The surface this binder covers lies on a UPF0033 domain-containing protein from Desulfurivibrio. It spans a helical stretch of hydrophobic and charged side chains, a neighbouring loop and a strand. The binder is a nanobody of 118 residues.

Target sequence: MSAAATPETIELDILGQVCPACLLVVLKEINQRRQEISDGQTRLLIRTDHRNATVTVTESARKMGYRVEVEKVDTYYQIVVDRH

Starting nanobody: QVQLQESGGGLVQAGGSLRLSCAASGSISSNNVMGWYRQAPGKEREFVAAITDDGMINYADSVKGRFTISRDNAKNTVYLQMNSLKPEDTAVYYCAVNEIGRRVYLYWGQGTQVTVSS

Structure prediction before any mutation:
Amino acid sequence: MSAAATPETIELDILGQVCPACLLVVLKEINQRRQEISDGQTRLLIRTDHRNATVTVTESARKMGYRVEVEKVDTYYQIVVDRH
Amino acid sequence: QVQLQESGGGLVQAGGSLRLSCAASGSISSNNVMGWYRQAPGKEREFVAAITDDGMINYADSVKGRFTISRDNAKNTVYLQMNSLKPEDTAVYYCAVNEIGRRVYLYWGQGTQVTVSS
Repeated sequence: MSAAATPETIELDILGQVCPACLLVVLKEINQRRQEISDGQTRLLIRTDHRNATVTVTESARKMGYRVEVEKVDTYYQIVVDRH
Repeated sequence: QVQLQESGGGLVQAGGSLRLSCAASGSISSNNVMGWYRQAPGKEREFVAAITDDGMINYADSVKGRFTISRDNAKNTVYLQMNSLKPEDTAVYYCAVNEIGRRVYLYWGQGTQVTVSS
């Protein structure tokens, strides 16, 4: 077992879905994988077309101690959550 | 396929109460979020409340303290208790379910009319 070069990426595609119920999905997945993300085994990649989701998720995940990066890719946003 | 059936809408006087129900039929993953949205004439659909299968809850600010969401996992049914209703709560209320797997799927009910008279 190794926290070597590449953590496993878990993708959540919520494009076209209605928020903020979609935000609850994201937060639930982060909480369920807390240990895996904190250990560097897993990173979470979320795709959303809602700008508000990028703000809310980033604030919550950073308060929980995670590294969060947001990038606009074409017509949607990618949010990456991994260990700090 | 998941089908959603809302019930409990109707006409009520301001200050009154209604209880909405939404039953999900068909095969549905136990990992899901059930919720309620509403749409008044000429307005965009807006979030009301949502609850996860393991009991995490979120409410819109406009309904906090007046509405209560709950669910019965054995029946795959979500409820919305609406108290202290106001005319501005008048809308078509839609049940929605996010089914969580490797992909997230979104299902909508047909909607039920809630009308609050002054």

Residues are numbered sequentially along each chain, without an antibody numbering scheme. All structures and outcomes here are computed, and none is measured. Each step makes substitutions in the baseline, the leading design at that point, and is judged against it.

## Step 1: positions 53 and 100

Does D53->E + I100->K confer improved recognition of the target?

Prediction: No, recognition worsens. The pair lengthens an acidic side chain in CDR2 and exchanges a hydrophobic one in CDR3 for a positive charge. Neither the starting nanobody nor this variant settles into a reliable placement, so there are no contacts to explain the difference. The starting design remains the baseline.

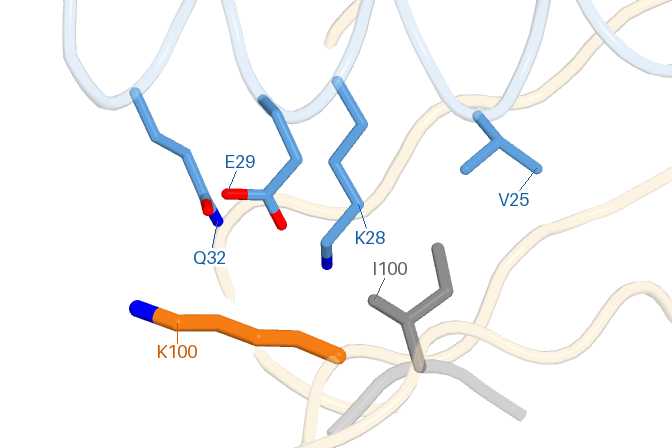
Binder substitution I100->K near target V25, K28, E29 and Q32, with the old side chain gray, the new one orange and target residues blue. Only one of the repeated predictions is pictured each time, with dashes for its possible hydrogen bonds; the discussion ignores those that don't recur across predictions.

## Step 2: position 106

True or false: L106->S would boost the binder's affinity for the target.

Prediction: True, affinity goes up. The nanobody now takes a defined position, with S106 in CDR3 hydrogen bonding to Q17 in the target's loop. A small hydroxyl plausibly suits that glutamine's amide better than leucine, whose side chain cannot hydrogen bond. S106 joins the baseline.

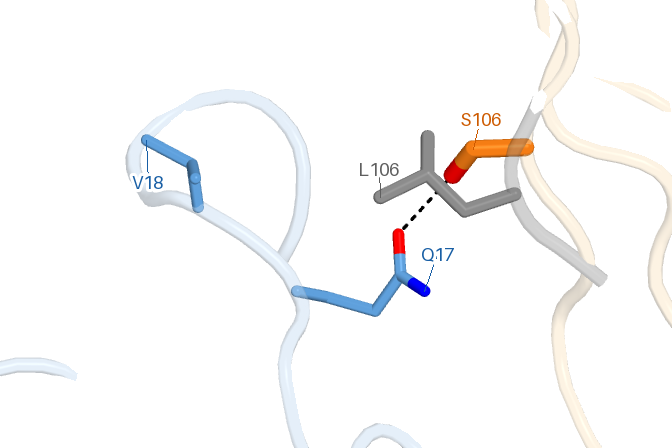
Binder substitution L106->S beside target Q17 and V18.

## Step 3: positions 58 and 98

Does N58->L + N98->W sacrifice binding strength?

Prediction: No, strength improves. In CDR2, L58 keeps the asparagine's contact with target L24 and adds P20. In CDR3, N98 only grazes target Q17, A21 and V25, whereas W98 hydrogen bonds to Q17 and lies against the other two. Binder R102 also reaches target E11.

Both new side chains seem suited to the hydrophobic helical face, though this step cannot divide the credit. Both are carried forward.

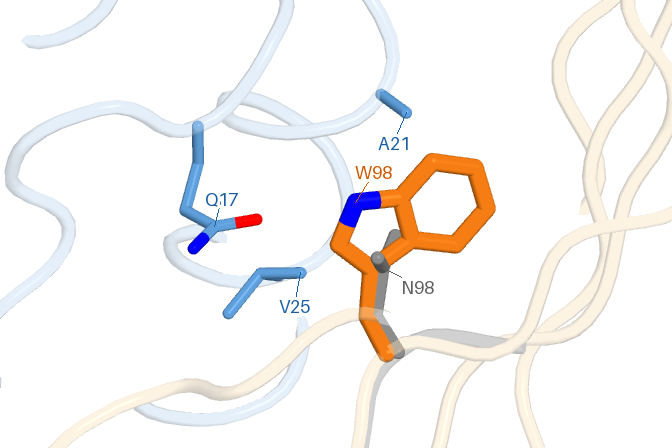
Binder substitution N98->W with target Q17, A21 and V25.

## Step 4: positions 103 and 106

What happens to binding if we go with R103->Q + S106->T?

Prediction: Binding gets weaker. T106 preserves the hydrogen bond to target Q17, but Q103 in CDR3 only brushes target D13, where arginine rested against it. Binder R102 leaves target E11 and the similarly charged R47. Removing a positive charge beside the acidic strand may be the cost, although threonine's extra methyl could contribute. The baseline stands.

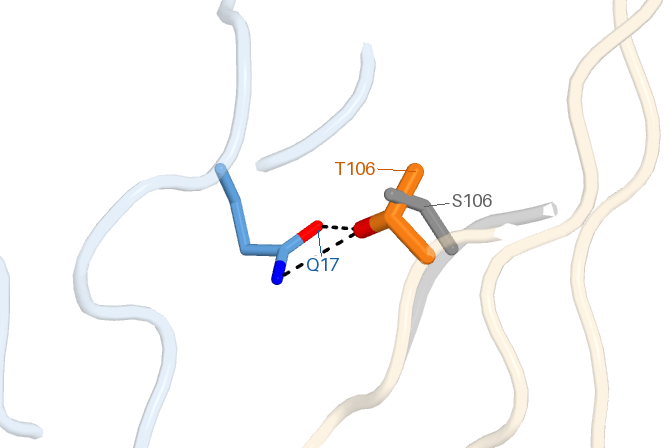
Binder substitution S106->T next to target Q17.

## Step 5: positions 98 and 106

Does W98->G + S106->R improve recognition of the target?

Prediction: No, recognition is much poorer, and the nanobody no longer has a dependable placement. Both original residues hydrogen bond to target Q17, and W98 also covers A21 and V25. Glycine presumably leaves a hollow while arginine may crowd the loop, but their effects cannot be separated. Neither is kept.

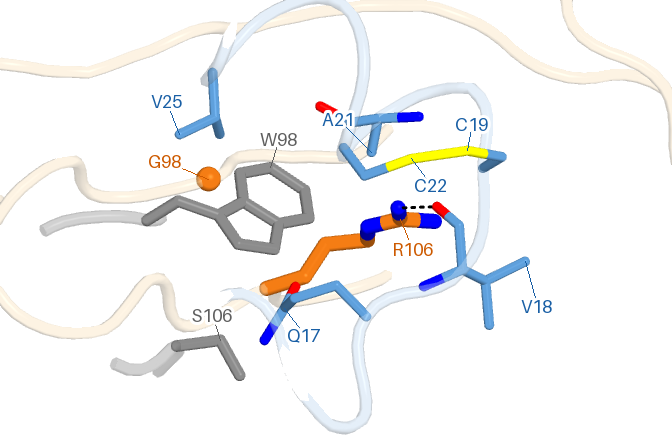
Binder substitutions W98->G + S106->R among target Q17, V18, C19, A21, C22 and V25.

## Step 6: positions 51 and 106

True or false: I51->E + S106->G would raise affinity.

Prediction: False; affinity goes down. Position 51 in CDR2 skims target L24 with either side chain, while G106 loses the hydrogen bond to Q17. Binder W98 shifts from target V25 toward Q17, and R103 forms a salt bridge with D13 as R102 leaves E11. The missing hydroxyl is one likely cause, and the new charge at 51 is another. We keep the baseline.

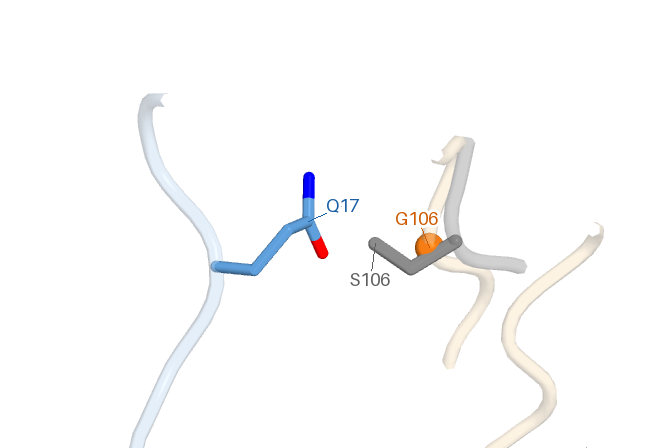
Binder substitution S106->G beside target Q17.

## Step 7: positions 98 and 100

Does W98->L + I100->L cost binding strength?

Prediction: Yes, a great deal of it. L98 touches target A21, C22 and V25 but cannot hydrogen bond to Q17. L100 keeps target V25 and trades E29 for K28. Binder W108 gains target V18, yet binder N31 loses its hydrogen bond to E29, V33 leaves V25 and R102 leaves E11. Hydrophobic character alone appears insufficient at this pair of positions, and both substitutions are dropped.

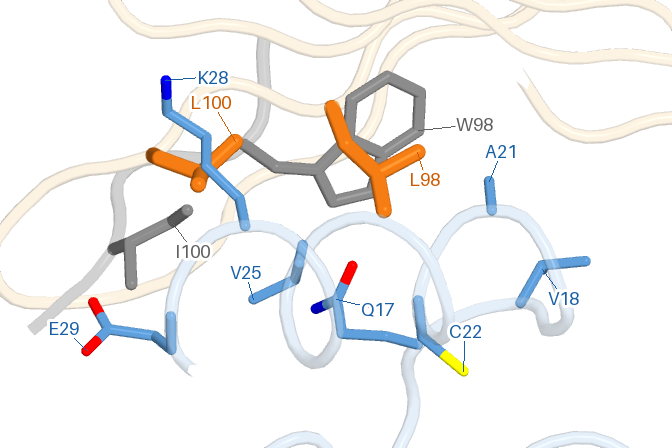
Binder substitutions W98->L + I100->L with target Q17, V18, A21, C22, V25, K28 and E29.

## Step 8: position 100

What does I100->Y do to binding?

Prediction: It weakens it. Tyrosine, like leucine, meets target V25 and K28 in place of V25 and E29. The hydrogen bond from binder N31 to target E29 again disappears, and W98 loses V25. Binder R103 bridges to target D13 and W108 reaches V18, without making up the deficit. Isoleucine's compact, branched shape may let its neighbours sit better against the helix. I100 stays.

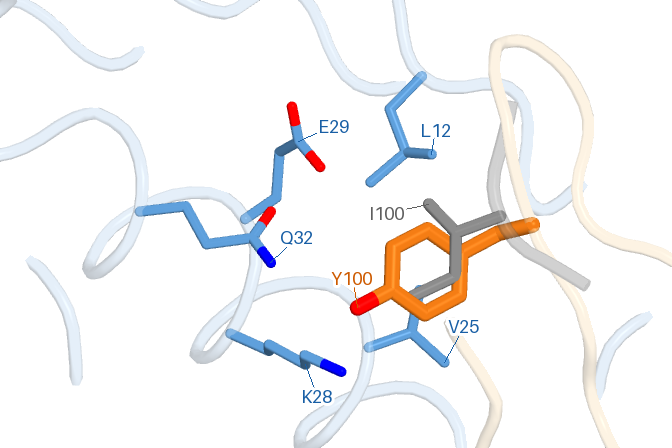
Binder substitution I100->Y near target L12, V25, K28, E29 and Q32.

## Step 9: positions 54 and 104

Does D54->L + V104->Q give better recognition of the target?

Prediction: No, recognition falls sharply, and no trustworthy binding arrangement remains. D54 in CDR2 only grazes target K28. V104 in CDR3 nestles against target L12, I14 and Q17, while its backbone hydrogen bonds to Q17 and to the backbone of D13. A longer, polar side chain in that largely hydrophobic spot is the likelier problem, though it is not tested alone. The baseline is unchanged.

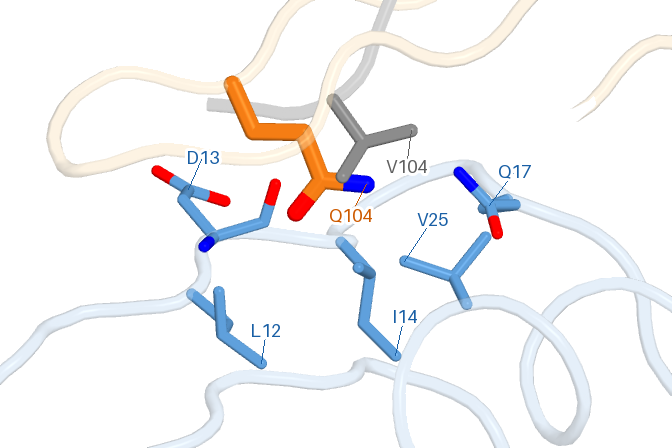
Binder substitution V104->Q with target L12, D13, I14, Q17 and V25.

## Step 10: position 106

True or false: S106->A would strengthen binding.

Prediction: False; affinity drops. Alanine is serine without the hydroxyl, and the hydrogen bond to target Q17 fades to a faint touch. A new salt bridge between binder R103 and target D13 does not compensate. This single substitution is good evidence that the hydroxyl itself helps, and S106 is retained.

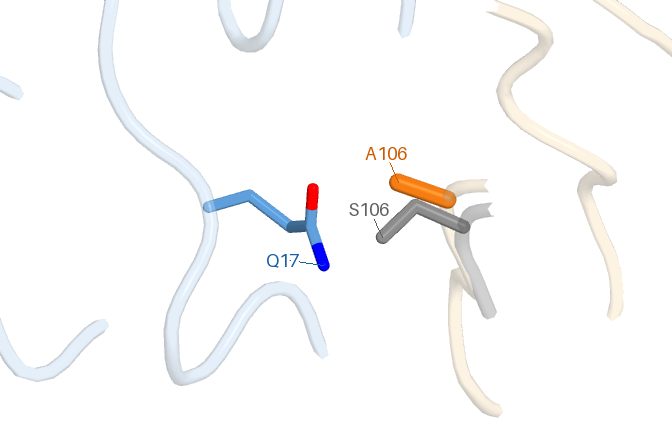
Binder substitution S106->A next to target Q17.

## Step 11: position 53

Does D53->G sacrifice binding strength?

Prediction: Yes, strength is lost. D53 forms a salt bridge with K28 on the target's helix, whereas glycine makes no lasting contact. Binder R103 pairs with target D13, but R102 leaves E11. The simplest inference is that the lysine favors an acidic partner here, although glycine may also loosen CDR2. D53 stays.

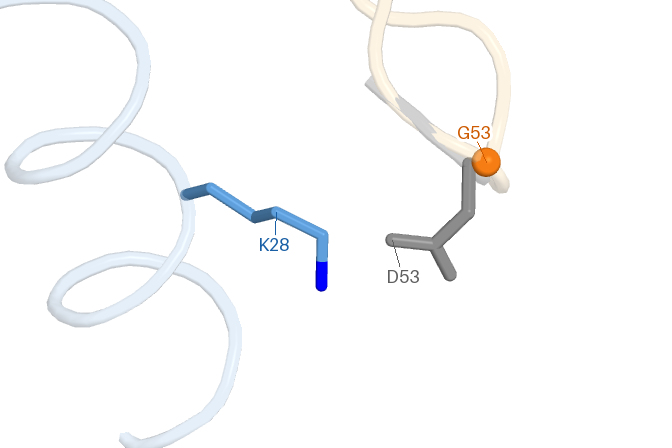
Binder substitution D53->G beside target K28.

## Step 12: positions 54 and 98

What happens to binding with D54->Q + W98->L?

Prediction: It gets weaker. Q54 lies against target K28 more fully than aspartate does, but carries no negative charge. L98 retains target A21 and V25 while giving up the hydrogen bond to Q17. Binder I100 loses target E29, and R102 loses E11. Leucine at 98 again accompanies a decline, which casts suspicion on it without isolating it. Neither substitution is adopted.

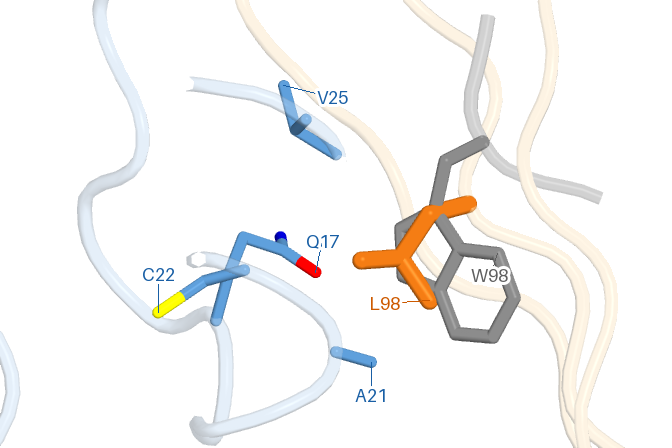
Binder substitution W98->L with target Q17, A21, C22 and V25.

## Step 13: positions 52 and 106

Does T52->A + S106->M confer improved recognition?

Prediction: No, recognition worsens. In CDR2, A52 keeps target K28 but loses L24, and M106 cannot reproduce the hydrogen bond to Q17. Binder F47 gains target A21 and R103 bridges to D13, while R102 leaves E11. Given step 10, losing the hydroxyl at 106 could be enough, so we learn little about alanine at 52. The baseline holds.

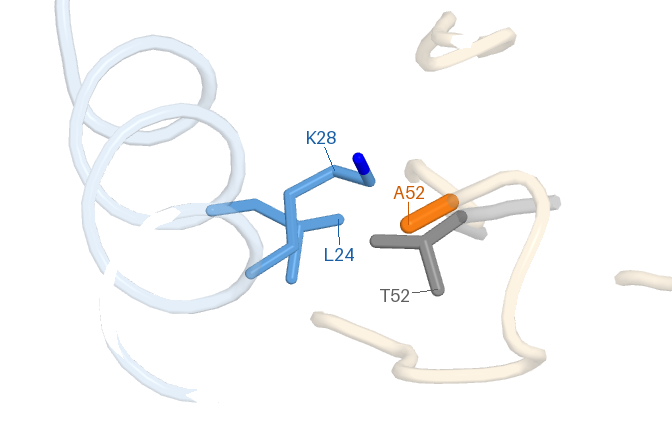
Binder substitution T52->A near target L24 and K28.

## Step 14: position 105

True or false: Y105->K would boost affinity for the target.

Prediction: True, affinity rises. Tyrosine and lysine at this CDR3 position both merely brush target Q17, and the only new contact is between binder D54 and target K28. The contacts do not really explain the gain, though added positive charge might suit the target's acidic strand from a distance. K105 enters the baseline.

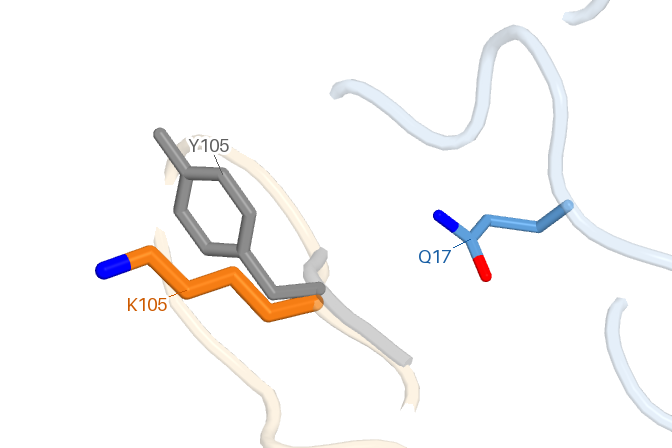
Binder substitution Y105->K beside target Q17.

## Step 15: position 98

Does W98->A give up binding strength?

Prediction: Yes, and the loss is large. Alanine only skims target A21, L24 and V25, with no hydrogen bond to Q17. The backbone of binder S106 picks up Q17, but the framework shifts: Y37 trades target V18 and A21 for P20, and F47 loses P20. Tryptophan therefore seems to help seat the surrounding interface as well. W98 remains.

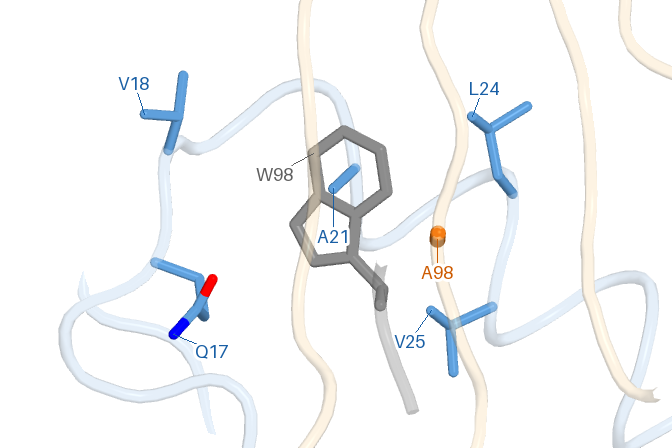
Binder substitution W98->A among target Q17, V18, A21, L24 and V25.

## Step 16: position 52

What happens to binding if we choose T52->S?

Prediction: It improves. Serine keeps the hydroxyl and the contact with target K28, while shedding a methyl group and the contact with L24. Losing a contact does not explain a gain, but the smaller side chain may let CDR2 settle more comfortably. S52 is carried forward.

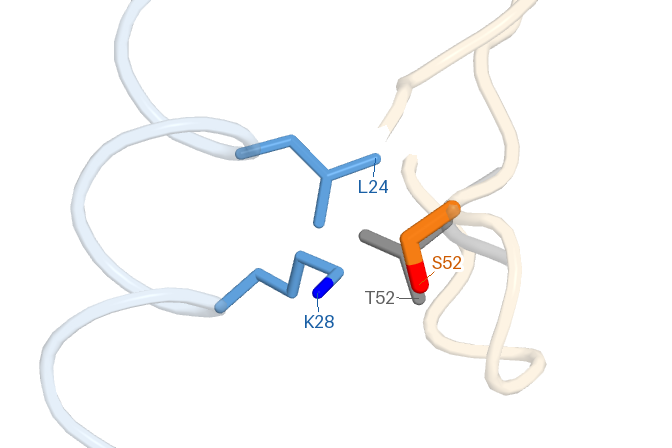
Binder substitution T52->S with target L24 and K28.

## Step 17: position 103

Does R103->S lead to better recognition of the target?

Prediction: No, recognition is far worse. In this baseline R103 only grazes target D13, as does serine. Elsewhere, binder I100 loses target K28 and R102 loses E11. Together with step 4, this suggests that arginine supports CDR3's placement or attracts the acidic strand without needing a steady salt bridge. R103 is kept.

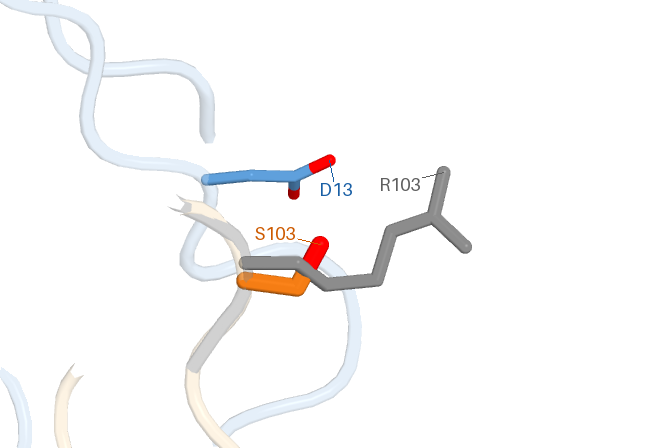
Binder substitution R103->S next to target D13.

## Step 18: position 98

True or false: W98->F would increase affinity.

Prediction: False; affinity falls steeply. Phenylalanine keeps target A21 but loses V25 and Q17, and binder Y37 moves a hydrogen bond from the target's C19 backbone to that of V18. An aromatic ring alone seems inadequate: tryptophan offers both a broader surface and an NH donor. The baseline keeps W98.

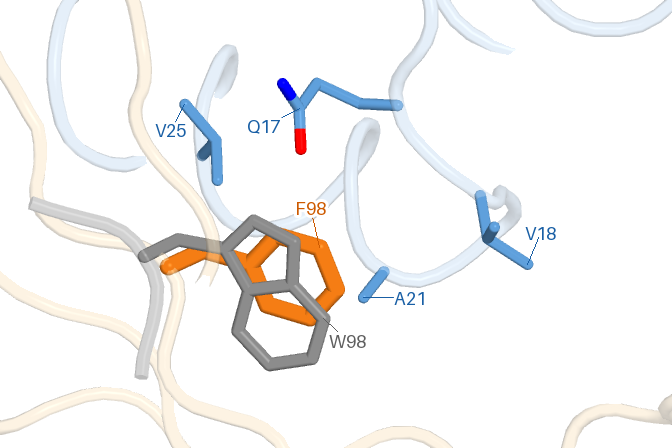
Binder substitution W98->F with target Q17, V18, A21 and V25.

## What this target wants

The best design is the baseline from step 16, carrying T52->S + N58->L + N98->W + Y105->K + L106->S. It has a confidently modelled interface and is predicted to bind far better than the start.

Final nanobody: QVQLQESGGGLVQAGGSLRLSCAASGSISSNNVMGWYRQAPGKEREFVAAISDDGMILYADSVKGRFTISRDNAKNTVYLQMNSLKPEDTAVYYCAVWEIGRRVKSYWGQGTQVTVSS

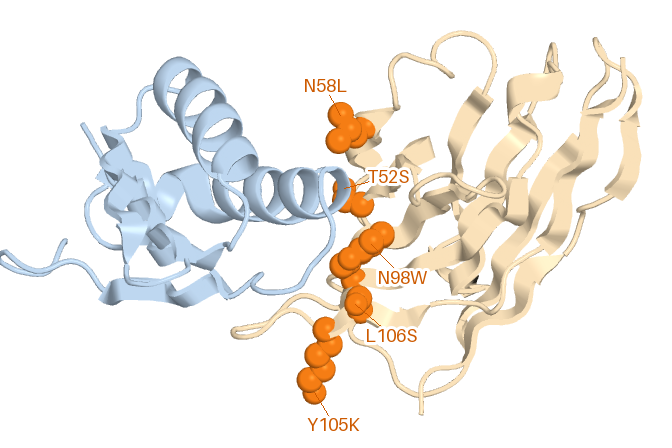
The whole final complex, with the target pale blue, the binder pale orange and side chains that differ from the start as orange spheres.

Around target Q17, the predictions favor tryptophan at binder 98, which bonds to the glutamine while covering A21 and V25, and serine at 106. Along the helix they favor compact isoleucine at 100, acidic D53 opposite target K28, and serine over threonine at 52. Binder V33, M56, L58 and the framework's Y37, F47 and W108 cover the hydrophobic patch from target V18 to L27, although none is tested alone.

At the target's strand, the modelled CDR3 makes backbone hydrogen bonds with D13 through R102 and V104. R102 also forms a salt bridge with target E11, and the small, hydrophobic V104 rests against I14. Positive side chains are favored at 103 and 105, despite little direct contact.

The predictions argue against shrinking W98, removing the hydroxyl at 106, placing tyrosine at 100, stripping the charged side chain from 53 or 103 and, less certainly, putting a long polar residue at 104. They also warn against trusting a new contact on its own, since the salt bridge from binder R103 to target D13 appears repeatedly in variants predicted to bind more weakly.